# Designing a minibinder against an Alkalicoccus macro domain

The target was a macro domain-containing protein from Alkalicoccus.

Target sequence: MELVVNGVTLEIVRGDITRQPGLDCIVSSANAQLKKGEGVSGDVHRAAGPTLDEAARRYAPVRPGEVRITEGYHLPNDYIIHCRGPAYGKDYPADVLLFACYRNIFSLAEKYRLESIAIPAIATGGCGYPMQEAAEVALQVFKTESKEFNYLKNVRFVLYSVRELVLFKTALHVLDAEKELT

Starting binder sequence: MSKEEREELLEELRELLKALGISDRQADRLLRLFYTFSREDLEQLIEQAKKVIKEFEEVDEEEDEEDVDEEVESAFEAFLELFERIRRRRR

Predicted complex (target, then binder):
């Protein structure tokens, strides 16, 4: 699925965040210590290789809402942006922190003059953020920030399961129909 | 179509959206968009939503999750395409 918003190509696909060839950067979920975790973090650390764990340590700790950037190592992408999402029900206010996640992802990608980025659903797995609410935050931040992109031309949301895809696409189509994206 | 008939079709759609995992908030927003649709359009959306739910329910009955996921994805894309066609027609 593909839509153009403020001249930027927005994609929503089902897939594996570690298998996104042709994109400059992927986003990984992160824990406070930037160590191999579960879910997206585990997949990314495995695919990037063991050097990532060593290289990432100097950027810890990461607070909820914060991002860090590293090389992609054995991934097909030049960079990884590591993002610590809020733990829903524990990190408050969760919506403000998730907003900060997406804003900081886009800001850091622009700082590095990246043209393309793949982003998973931040904070929705083990962190518990309800998928449709999280999707709306991501899409609203994308709409706002894409007005000022100088380098990003392609933003791809990569969802692991078909259920996540259904919920994310529903949020997109509702926002689009309400004229909140275009 | 009568007000009662419209409300019955919209409530059926609400139940189908809920079965897809769509939150009450998002379902309410979709139903506001659906309110102006014709009987024929609402019936088509209902039938397509039922197909999506059927594909989801078959996940527990199938051994090959990859094939079922592709069927769910395809059925849901058809639902979205139908919705967008109805919207474009009404602009």
């Amino acid at each position: 699925m593909e839509l153009v918003v403020n001249g930027v190509t927005l994609e929503i696909v089902r897939g594996d965040i570690t298998r996104q060839p042709g994109l400059d950067c992927i986003v990984s979920s992160a824990n406070a210590q930037l160590k191999k975790g579960e879910g997206v973090s585990g997949d990314v650390h495995r695919a990037a290789g063991p050097t990532l764990d060593e290289a990432a340590r100097r950027y810890a700790p990461v607070r909820p809402g914060e991002v860090r950037i590293t090389e992609g190592y054995h991934l097909p992408n030049d960079y990884i942006i590591h993002c610590r999402g809020p733990a829903y029900g524990k990190d408050y206010p969760a919506d403000v922190l998730l907003f900060a996640c997406y804003r900081n992802i886009f800001s850091l990608a622009e700082k590095y003059r990246l043209e393309s980025i793949a982003i998973p659903a931040i904070a929705t797995g083990g962190c518990g953020y309800p998928m449709q609410e999280a999707a709306e935050v991501a899409l609203q931040v994308f709409k706002t920030e894409s007005k000022e992109f100088n380098y990003l031309k392609n933003v791809r949301f990569v969802l692991y399961s078909v259920r996540e895809l259904v919920l994310f696409k529903t949020a997109l189509h509702v926002l689009d129909a309400e004229k909140e994206l275009t | 179509m009568s007000k009662e008939e419209r409300e019955e079709l919209l409530e059926e759609l609400r139940e189908l959206l809920k079965a897809l995992g769509i939150s009450d908030r998002q379902a309410d927003r979709l139903l506001r968009l659906f309110y102006t649709f014709s009987r024929e359009d609402l019936e088509q959306l209902i039938e397509q939503a039922k197909k999506v739910i059927k594909e989801f329910e078959e996940v527990d009955e199938e051994e090959d999750e990859e094939d079922v996921d592709e069927e769910v994805e395809s059925a849901f894309e058809a639902f979205l395409e139908l919705f967008e066609r109805i919207r474009r027609r009404r602009r």

All structures and binding outcomes described here were computed, not measured.

## The loops and helix 3

Step 1 made the binder mutations Ile22→Val/Asp64→Phe, and their predicted effect on binding was strongly negative. Ile22, in the loop after helix 1, had rested against target Thr170, whereas the shorter valine only grazed the surface. Phe64, in another loop, brushed target Arg14 where aspartate had made no lasting contact. The starting design remained the incumbent, the best so far and the basis for the next step.

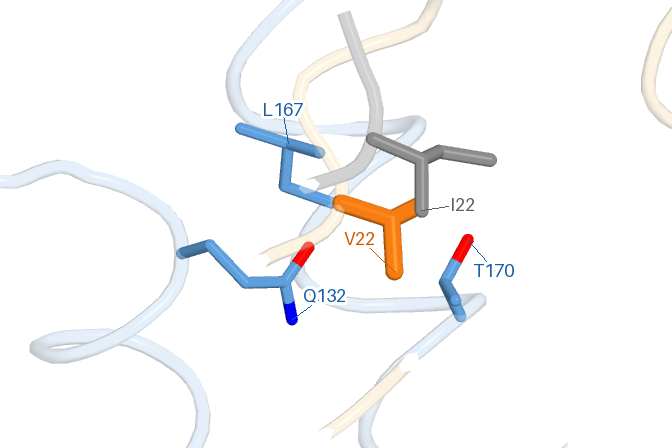
Ile22→Val near target Gln132, Leu167 and Thr170, with the old side chain gray, the new one orange and target residues blue. The close-ups each come from a single predicted structure, whose polar contacts are dashed; the text follows the consensus of the predictions, so the two can differ.

In step 2, the modeled complex suggested that Phe56→Met/Asp69→Ala tightened binding. Met56 on helix 3 kept phenylalanine's contact with target Arg163 but not with Val162, which Ala69 on helix 4 now only skimmed. Meanwhile, binder Asp60 gained a salt bridge to Arg163, and binder Glu73 settled against target Arg14. The slimmer side chains may have let their charged neighbors approach the target. Both mutations were carried forward.

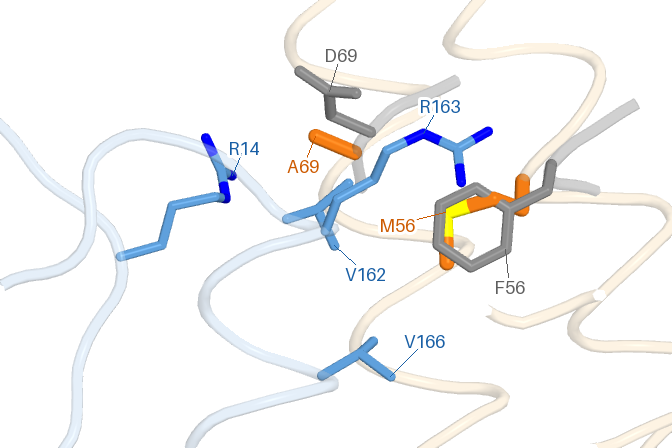
Phe56→Met/Asp69→Ala beside target Arg14, Val162, Arg163 and Val166.

Introduced into the new incumbent in step 3, Ile22→Tyr/Asp60→Trp produced a predicted loss in binding. Tyr22 kept target Thr170, reached Val174 and hydrogen-bonded to His173. However, Trp60 could only lie against target Arg163 without pairing with its charge, and binder Ser23 lost its hydrogen bonds to target Gln132. The added contacts apparently did not repay those losses, and the pair was dropped.

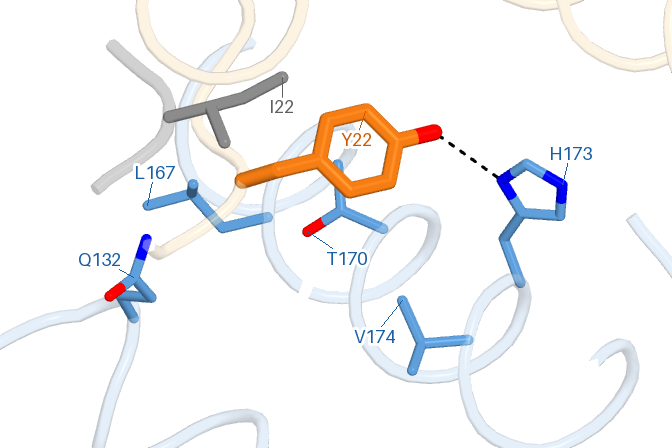
Ile22→Tyr with target Gln132, Leu167, Thr170, His173 and Val174.

## Along the target's C-terminal helix

The computed effect of Arg29→His/Arg91→Tyr in step 4 was strongly negative. Arg29 on helix 2 had formed salt bridges with target Glu136 and Glu178. Histidine, shorter and mostly uncharged, touched target Val174 and Glu178 but made neither bridge. At the binder's tail, Tyr91 gave up a bridge to target Glu180. Removing positive charge from this acidic stretch was probably costly, and the incumbent stood.

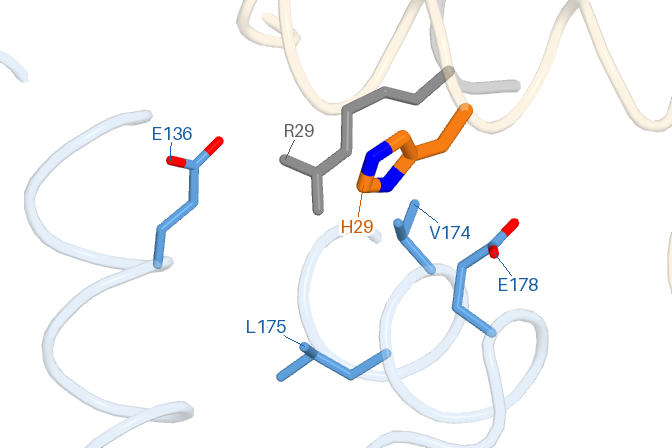
Arg29→His near target Glu136, Val174, Leu175 and Glu178.

Modeling in step 5 suggested that Phe76→Trp/Arg87→Tyr greatly loosened binding, so neither was kept. On helix 4, Phe76 had covered target Val166, while Arg87 had touched target Ala177 and paired with Glu180. The variant could not be placed reliably on the target, leaving no new contacts to interpret.

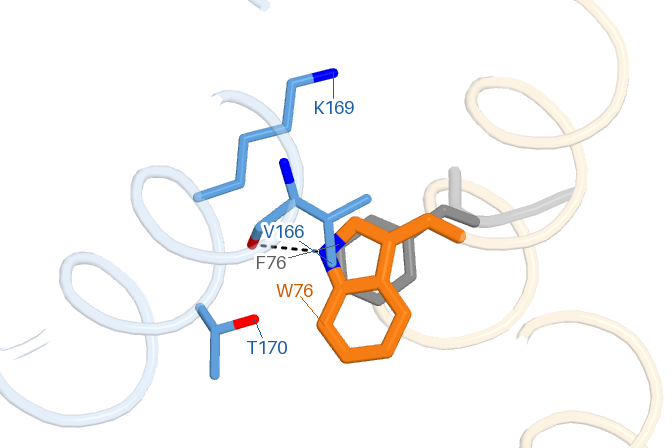
Phe76→Trp beside target Val166, Lys169 and Thr170.

In step 6, Leu20→Tyr/Leu30→Phe produced a large predicted loss and was discarded. Tyr20 on helix 1 made a backbone hydrogen bond to target Arg163, which leucine had only grazed, and Phe30 on helix 2 added target Thr170 to its Val174 contact. Between them, Ser23 lost its hydrogen bonds to target Gln132, so the larger rings may have displaced the loop.

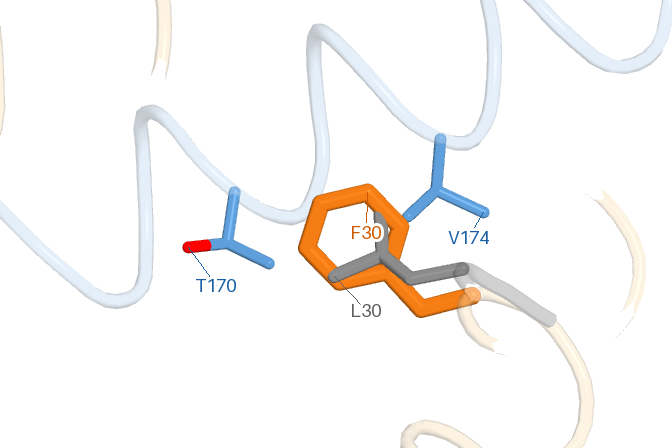
Leu30→Phe with target Thr170 and Val174.

The predicted effect of Ser23→Pro/Phe76→Leu in step 7 was strongly negative. Proline has neither a hydroxyl nor a backbone NH, and it merely touched target Gln132 where serine had hydrogen-bonded. Leu76 still met target Val166 and also reached Lys169, but helix 2 contacts shifted, with Leu33 leaving target Ala177. Either mutation could have been responsible, and both were dropped.

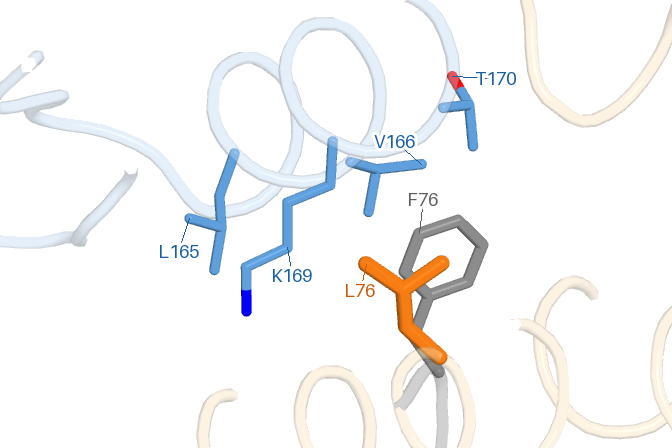
Phe76→Leu among target Leu165, Val166, Lys169 and Thr170.

## Helix 4, from target Arg14 to Glu180

In step 8, the model indicated that Ala69→Leu/Glu73→Met loosened binding greatly. Binder Glu73 had formed a salt bridge with target Arg14 and leaned on Leu165, while Ala69 had made only glancing contact. Methionine cannot replace that charge pair, but without a dependable structure for the variant, this explanation stayed tentative. The incumbent was unchanged.

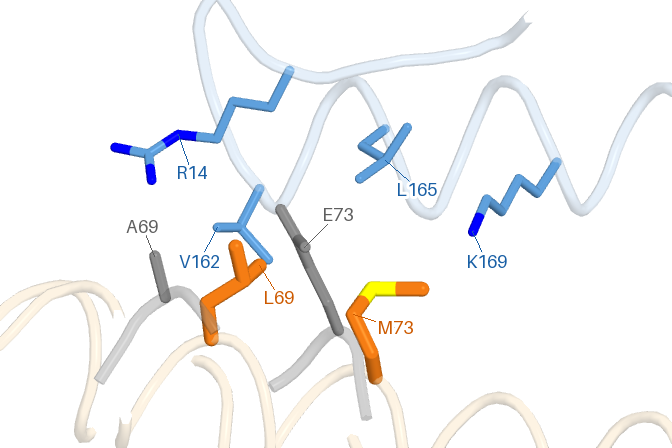
Ala69→Leu/Glu73→Met near target Arg14, Val162, Leu165 and Lys169.

Placed in the incumbent in step 9, Phe76→Arg/Phe83→Tyr brought a large computed loss and was rejected. Binder Phe76 had sat on target Val166, and Phe83 had skimmed target Ala177. No trustworthy binding arrangement emerged. Burying an arginine against valine would generally be costly, though that is an inference from chemistry alone.

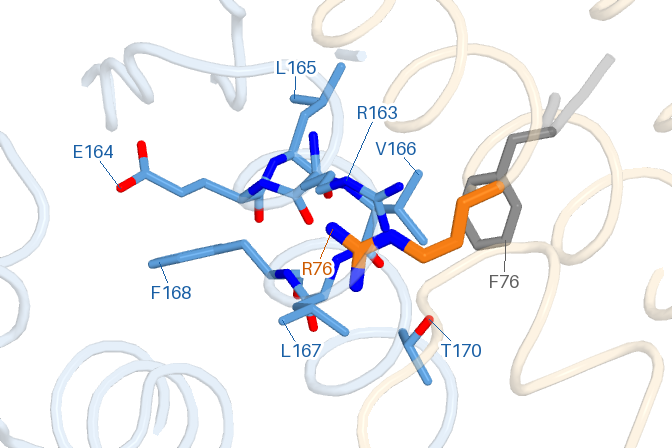
Phe76→Arg, laid onto the incumbent's pose, with target Arg163, Glu164, Leu165, Val166, Leu167, Phe168 and Thr170.

In step 10, the modeled effect of Glu70→Met/Arg87→Glu was strongly negative. Binder position 70 hardly reached target Arg14 before or after. At position 87, reversing the charge turned a salt bridge with target Glu180 into a likely repulsion and removed the contact with target Ala177. Farther away, binder Ser23 and Gln26 lost their hold on target Gln132. Neither mutation was retained.

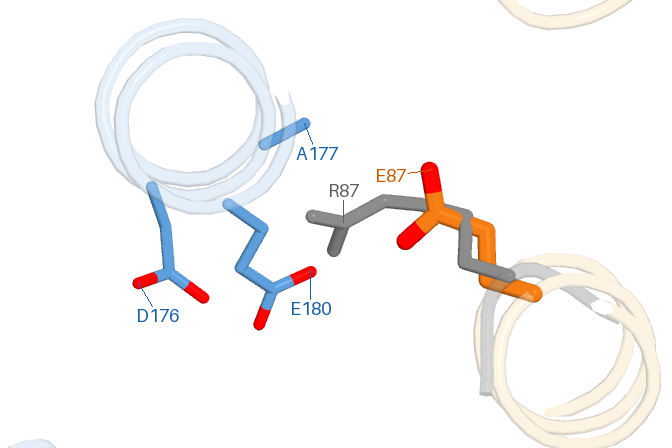
Arg87→Glu beside target Asp176, Ala177 and Glu180.

The complex modeled in step 11 suggested that Ile22→Ala/Glu73→Lys bound far more loosely than the incumbent. Ala22 no longer reached target Thr170, and neighboring Ser23 lost its hydrogen bonds. Lys73 preserved the contact with target Leu165 but, being positive, could not pair with target Arg14. Each mutation removed a plausible anchor, and both were set aside.

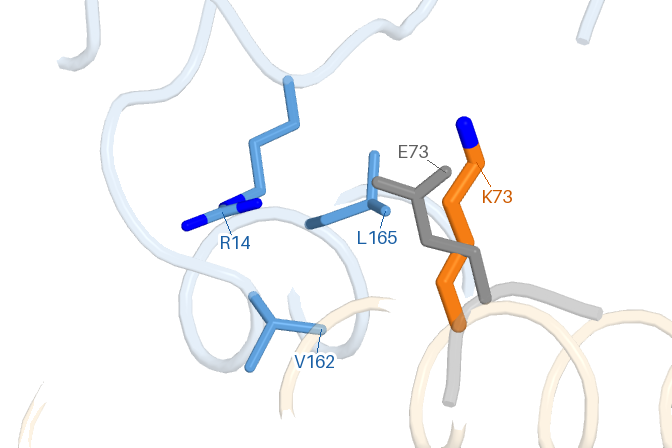
Glu73→Lys with target Arg14, Val162 and Leu165.

## Helix 2 and the loop near target Gln132

In step 12, Gln26→Phe/Arg39→Lys produced a predicted gain in binding. Gln26 on helix 2 had touched only target Gln132, whereas phenylalanine spread across Gln132, Glu136, Ala171 and Val174. Binder Arg25 gained a salt bridge to target Glu133, although Asp60 lost its bridge to target Arg163. Position 39 on helix 3 had no persistent contact either way. A broad ring covering nonpolar surface was thus the likelier cause, though it was not tested alone. This variant became the incumbent.

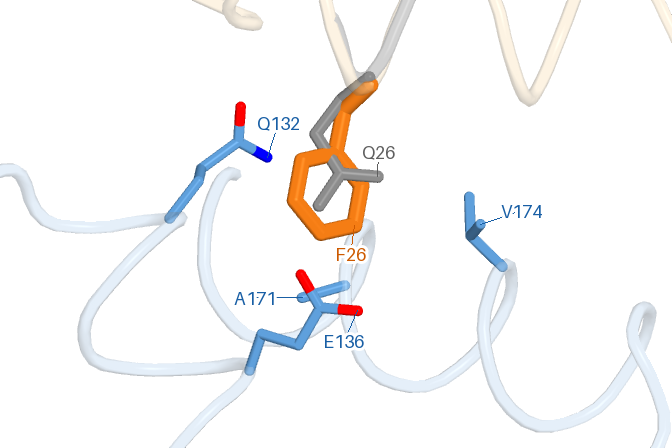
Gln26→Phe among target Gln132, Glu136, Ala171 and Val174.

The predicted effect of Phe26→Asn/Leu33→Phe in step 13 was about neutral. Asn26 exchanged the ring's broad packing for a hydrogen bond to target Gln132, while Phe33 extended from target Ala177 to Glu178. Binder Gly21 also bonded to Gln132, Asp60 regained its salt bridge, and Arg25 lost its bridge to target Glu133. These changes may have balanced out. The incumbent kept Phe26 and Leu33.

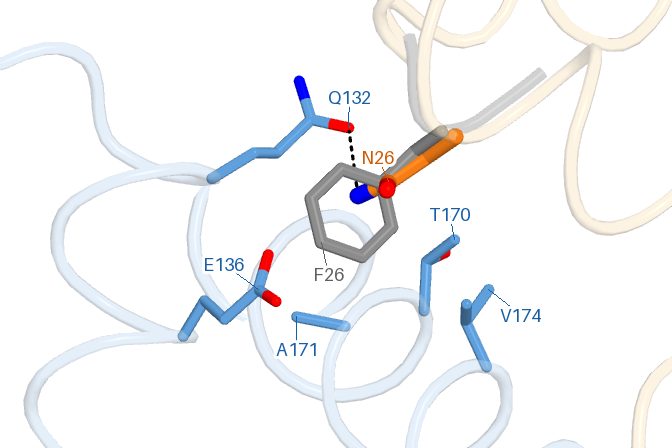
Phe26→Asn near target Gln132, Glu136, Thr170, Ala171 and Val174.

In step 14, modeling suggested that Glu11→Lys/Ile22→Val left binding essentially unchanged, and the pair was not adopted. Position 11 on helix 1 made no lasting target contact, and Val22 maintained isoleucine's contact with target Thr170. Valine was therefore tolerable here, so the loss in step 1 may have reflected Asp64→Phe or the different surrounding sequence.

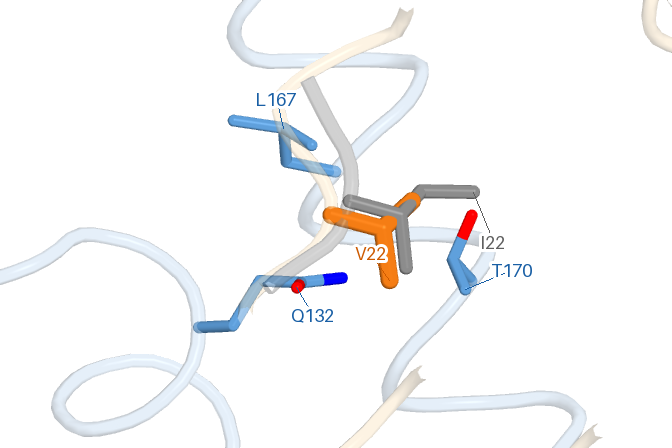
Ile22→Val with target Gln132, Leu167 and Thr170.

## Opposite target Val166, His173 and Asp176

Introduced in step 15, Phe76→Gln/Glu84→Gln produced a computed loss and was dropped. Gln76 touched target Val166 and Lys169 and hydrogen-bonded to Thr170 and the Val166 backbone. Gln84 stayed against target His173 but lost its hydrogen bond. Burying an amide strips away its water, so the new bonds at position 76 may not have compensated for the missing ring.

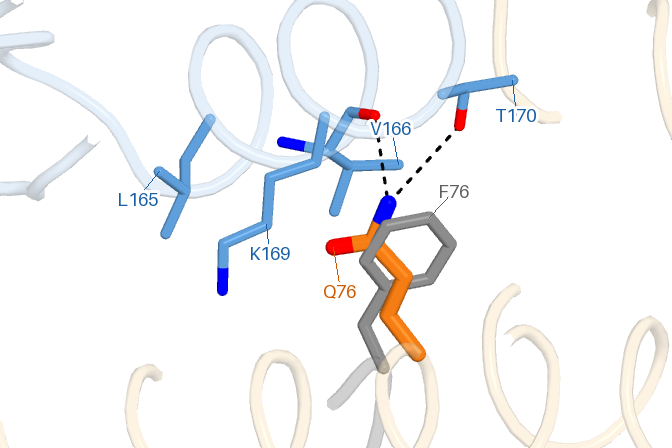
Phe76→Gln beside target Leu165, Val166, Lys169 and Thr170.

The expected effect of Arg29→Trp/Arg87→Tyr in step 16 was strongly negative. Binder Arg29 had paired with target Glu136 and Glu178, and Arg87, in this incumbent, with target Asp176. Neutral aromatics cannot form those bridges, but the variant's placement was too uncertain to confirm the cause. Both arginines stayed.

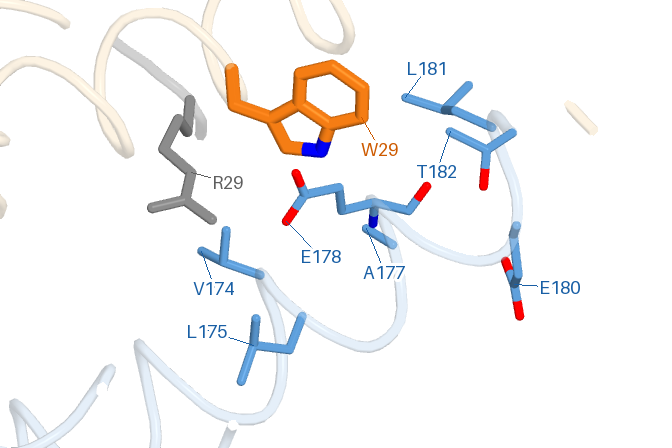
Arg29→Trp with target Val174, Leu175, Ala177, Glu178, Glu180, Leu181 and Thr182.

In step 17, the modeled complex pointed to much looser binding for Phe76→Trp/Glu84→Leu. Trp76 touched target Thr170 as well as Val166, but Leu84 lost the hydrogen bond to target His173 and scarcely reached it. Binder Ala69 and Phe83 also lost their packing against target Arg14 and Ala177, respectively. The larger ring may have nudged helix 4 outward. The incumbent held.

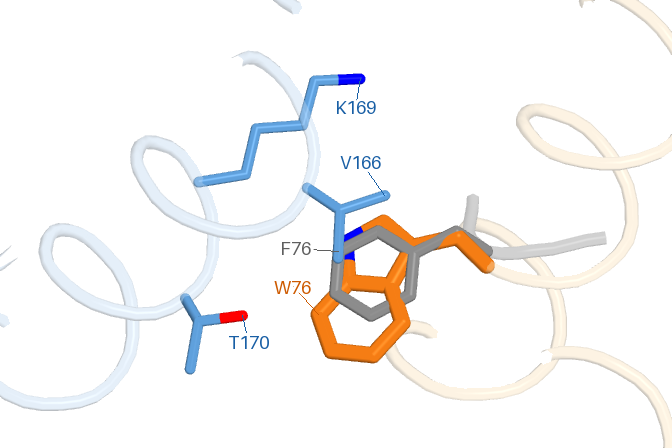
Phe76→Trp near target Val166, Lys169 and Thr170.

In step 18, Glu84→Gln/Arg87→Asn produced no clear net change in predicted binding and was not adopted. Gln84 kept both packing and hydrogen bonding with target His173 while removing a negative charge near target Asp176. Asn87 lost the salt bridge to that aspartate and only grazed target Ala177, so reduced repulsion may have offset reduced attraction. This tolerance of Gln84 also hinted that Phe76→Gln drove the loss in step 15.

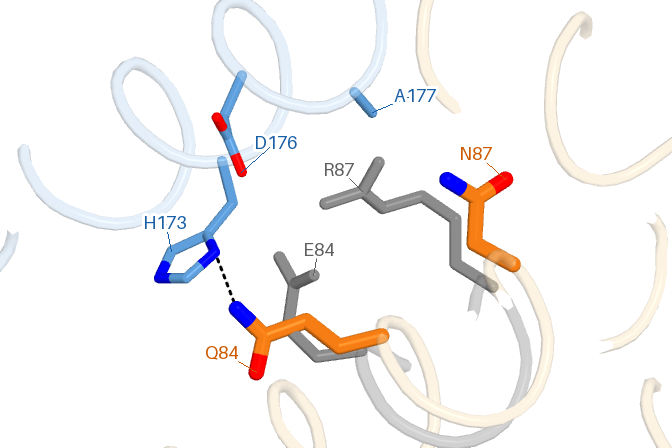
Glu84→Gln/Arg87→Asn beside target His173, Asp176 and Ala177.

## The whole interface

The best design came from step 12 and carried Gln26→Phe/Arg39→Lys/Phe56→Met/Asp69→Ala. It was predicted to bind far better than the start, with a confidently modeled interface.

Final binder sequence: MSKEEREELLEELRELLKALGISDRFADRLLRLFYTFSKEDLEQLIEQAKKVIKEMEEVDEEEDEEDVAEEVESAFEAFLELFERIRRRRR

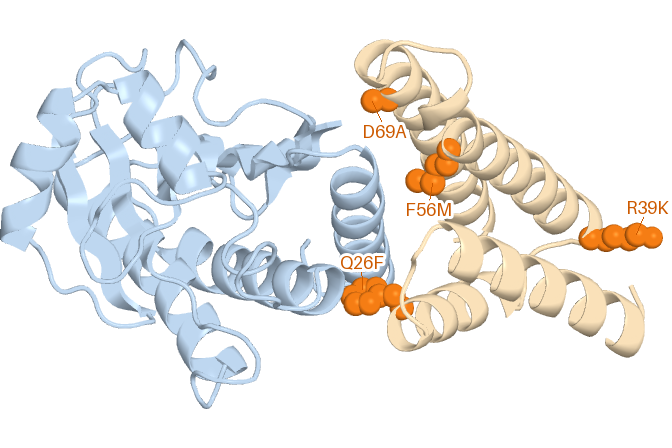
The final complex, with the target pale blue, the binder pale orange and side chains that differ from the start as orange spheres.

The predictions favored nonpolar packing along the target's C-terminal helix, bordered by complementary charges. Binder Phe26 covered target Ala171 and Val174, although asparagine there did about as well alongside Phe33. Isoleucine, or valine in one setting, suited position 22 against target Thr170. Phenylalanine was preferred at 76 against target Val166: every replacement fared worse, though each came with a second mutation. Met56 and Ala69 together improved on bulkier residues near target Val162 and Arg163. Binder Val72, Glu77 and Leu80 also lined the interface but were never varied.

Among polar contacts, the models favored Ser23 hydrogen-bonded to target Gln132, Arg25 and Arg29 facing the target's glutamates, Glu73 paired with target Arg14, and glutamate or glutamine at 84 bonded to target His173. Position 87 suited arginine, or asparagine alongside Gln84. The predictions argued against reversing the charges at 73 and 87, replacing salt-bridging residues with aromatic or nonpolar ones, and gaining contacts at the expense of Ser23's hydrogen bonds.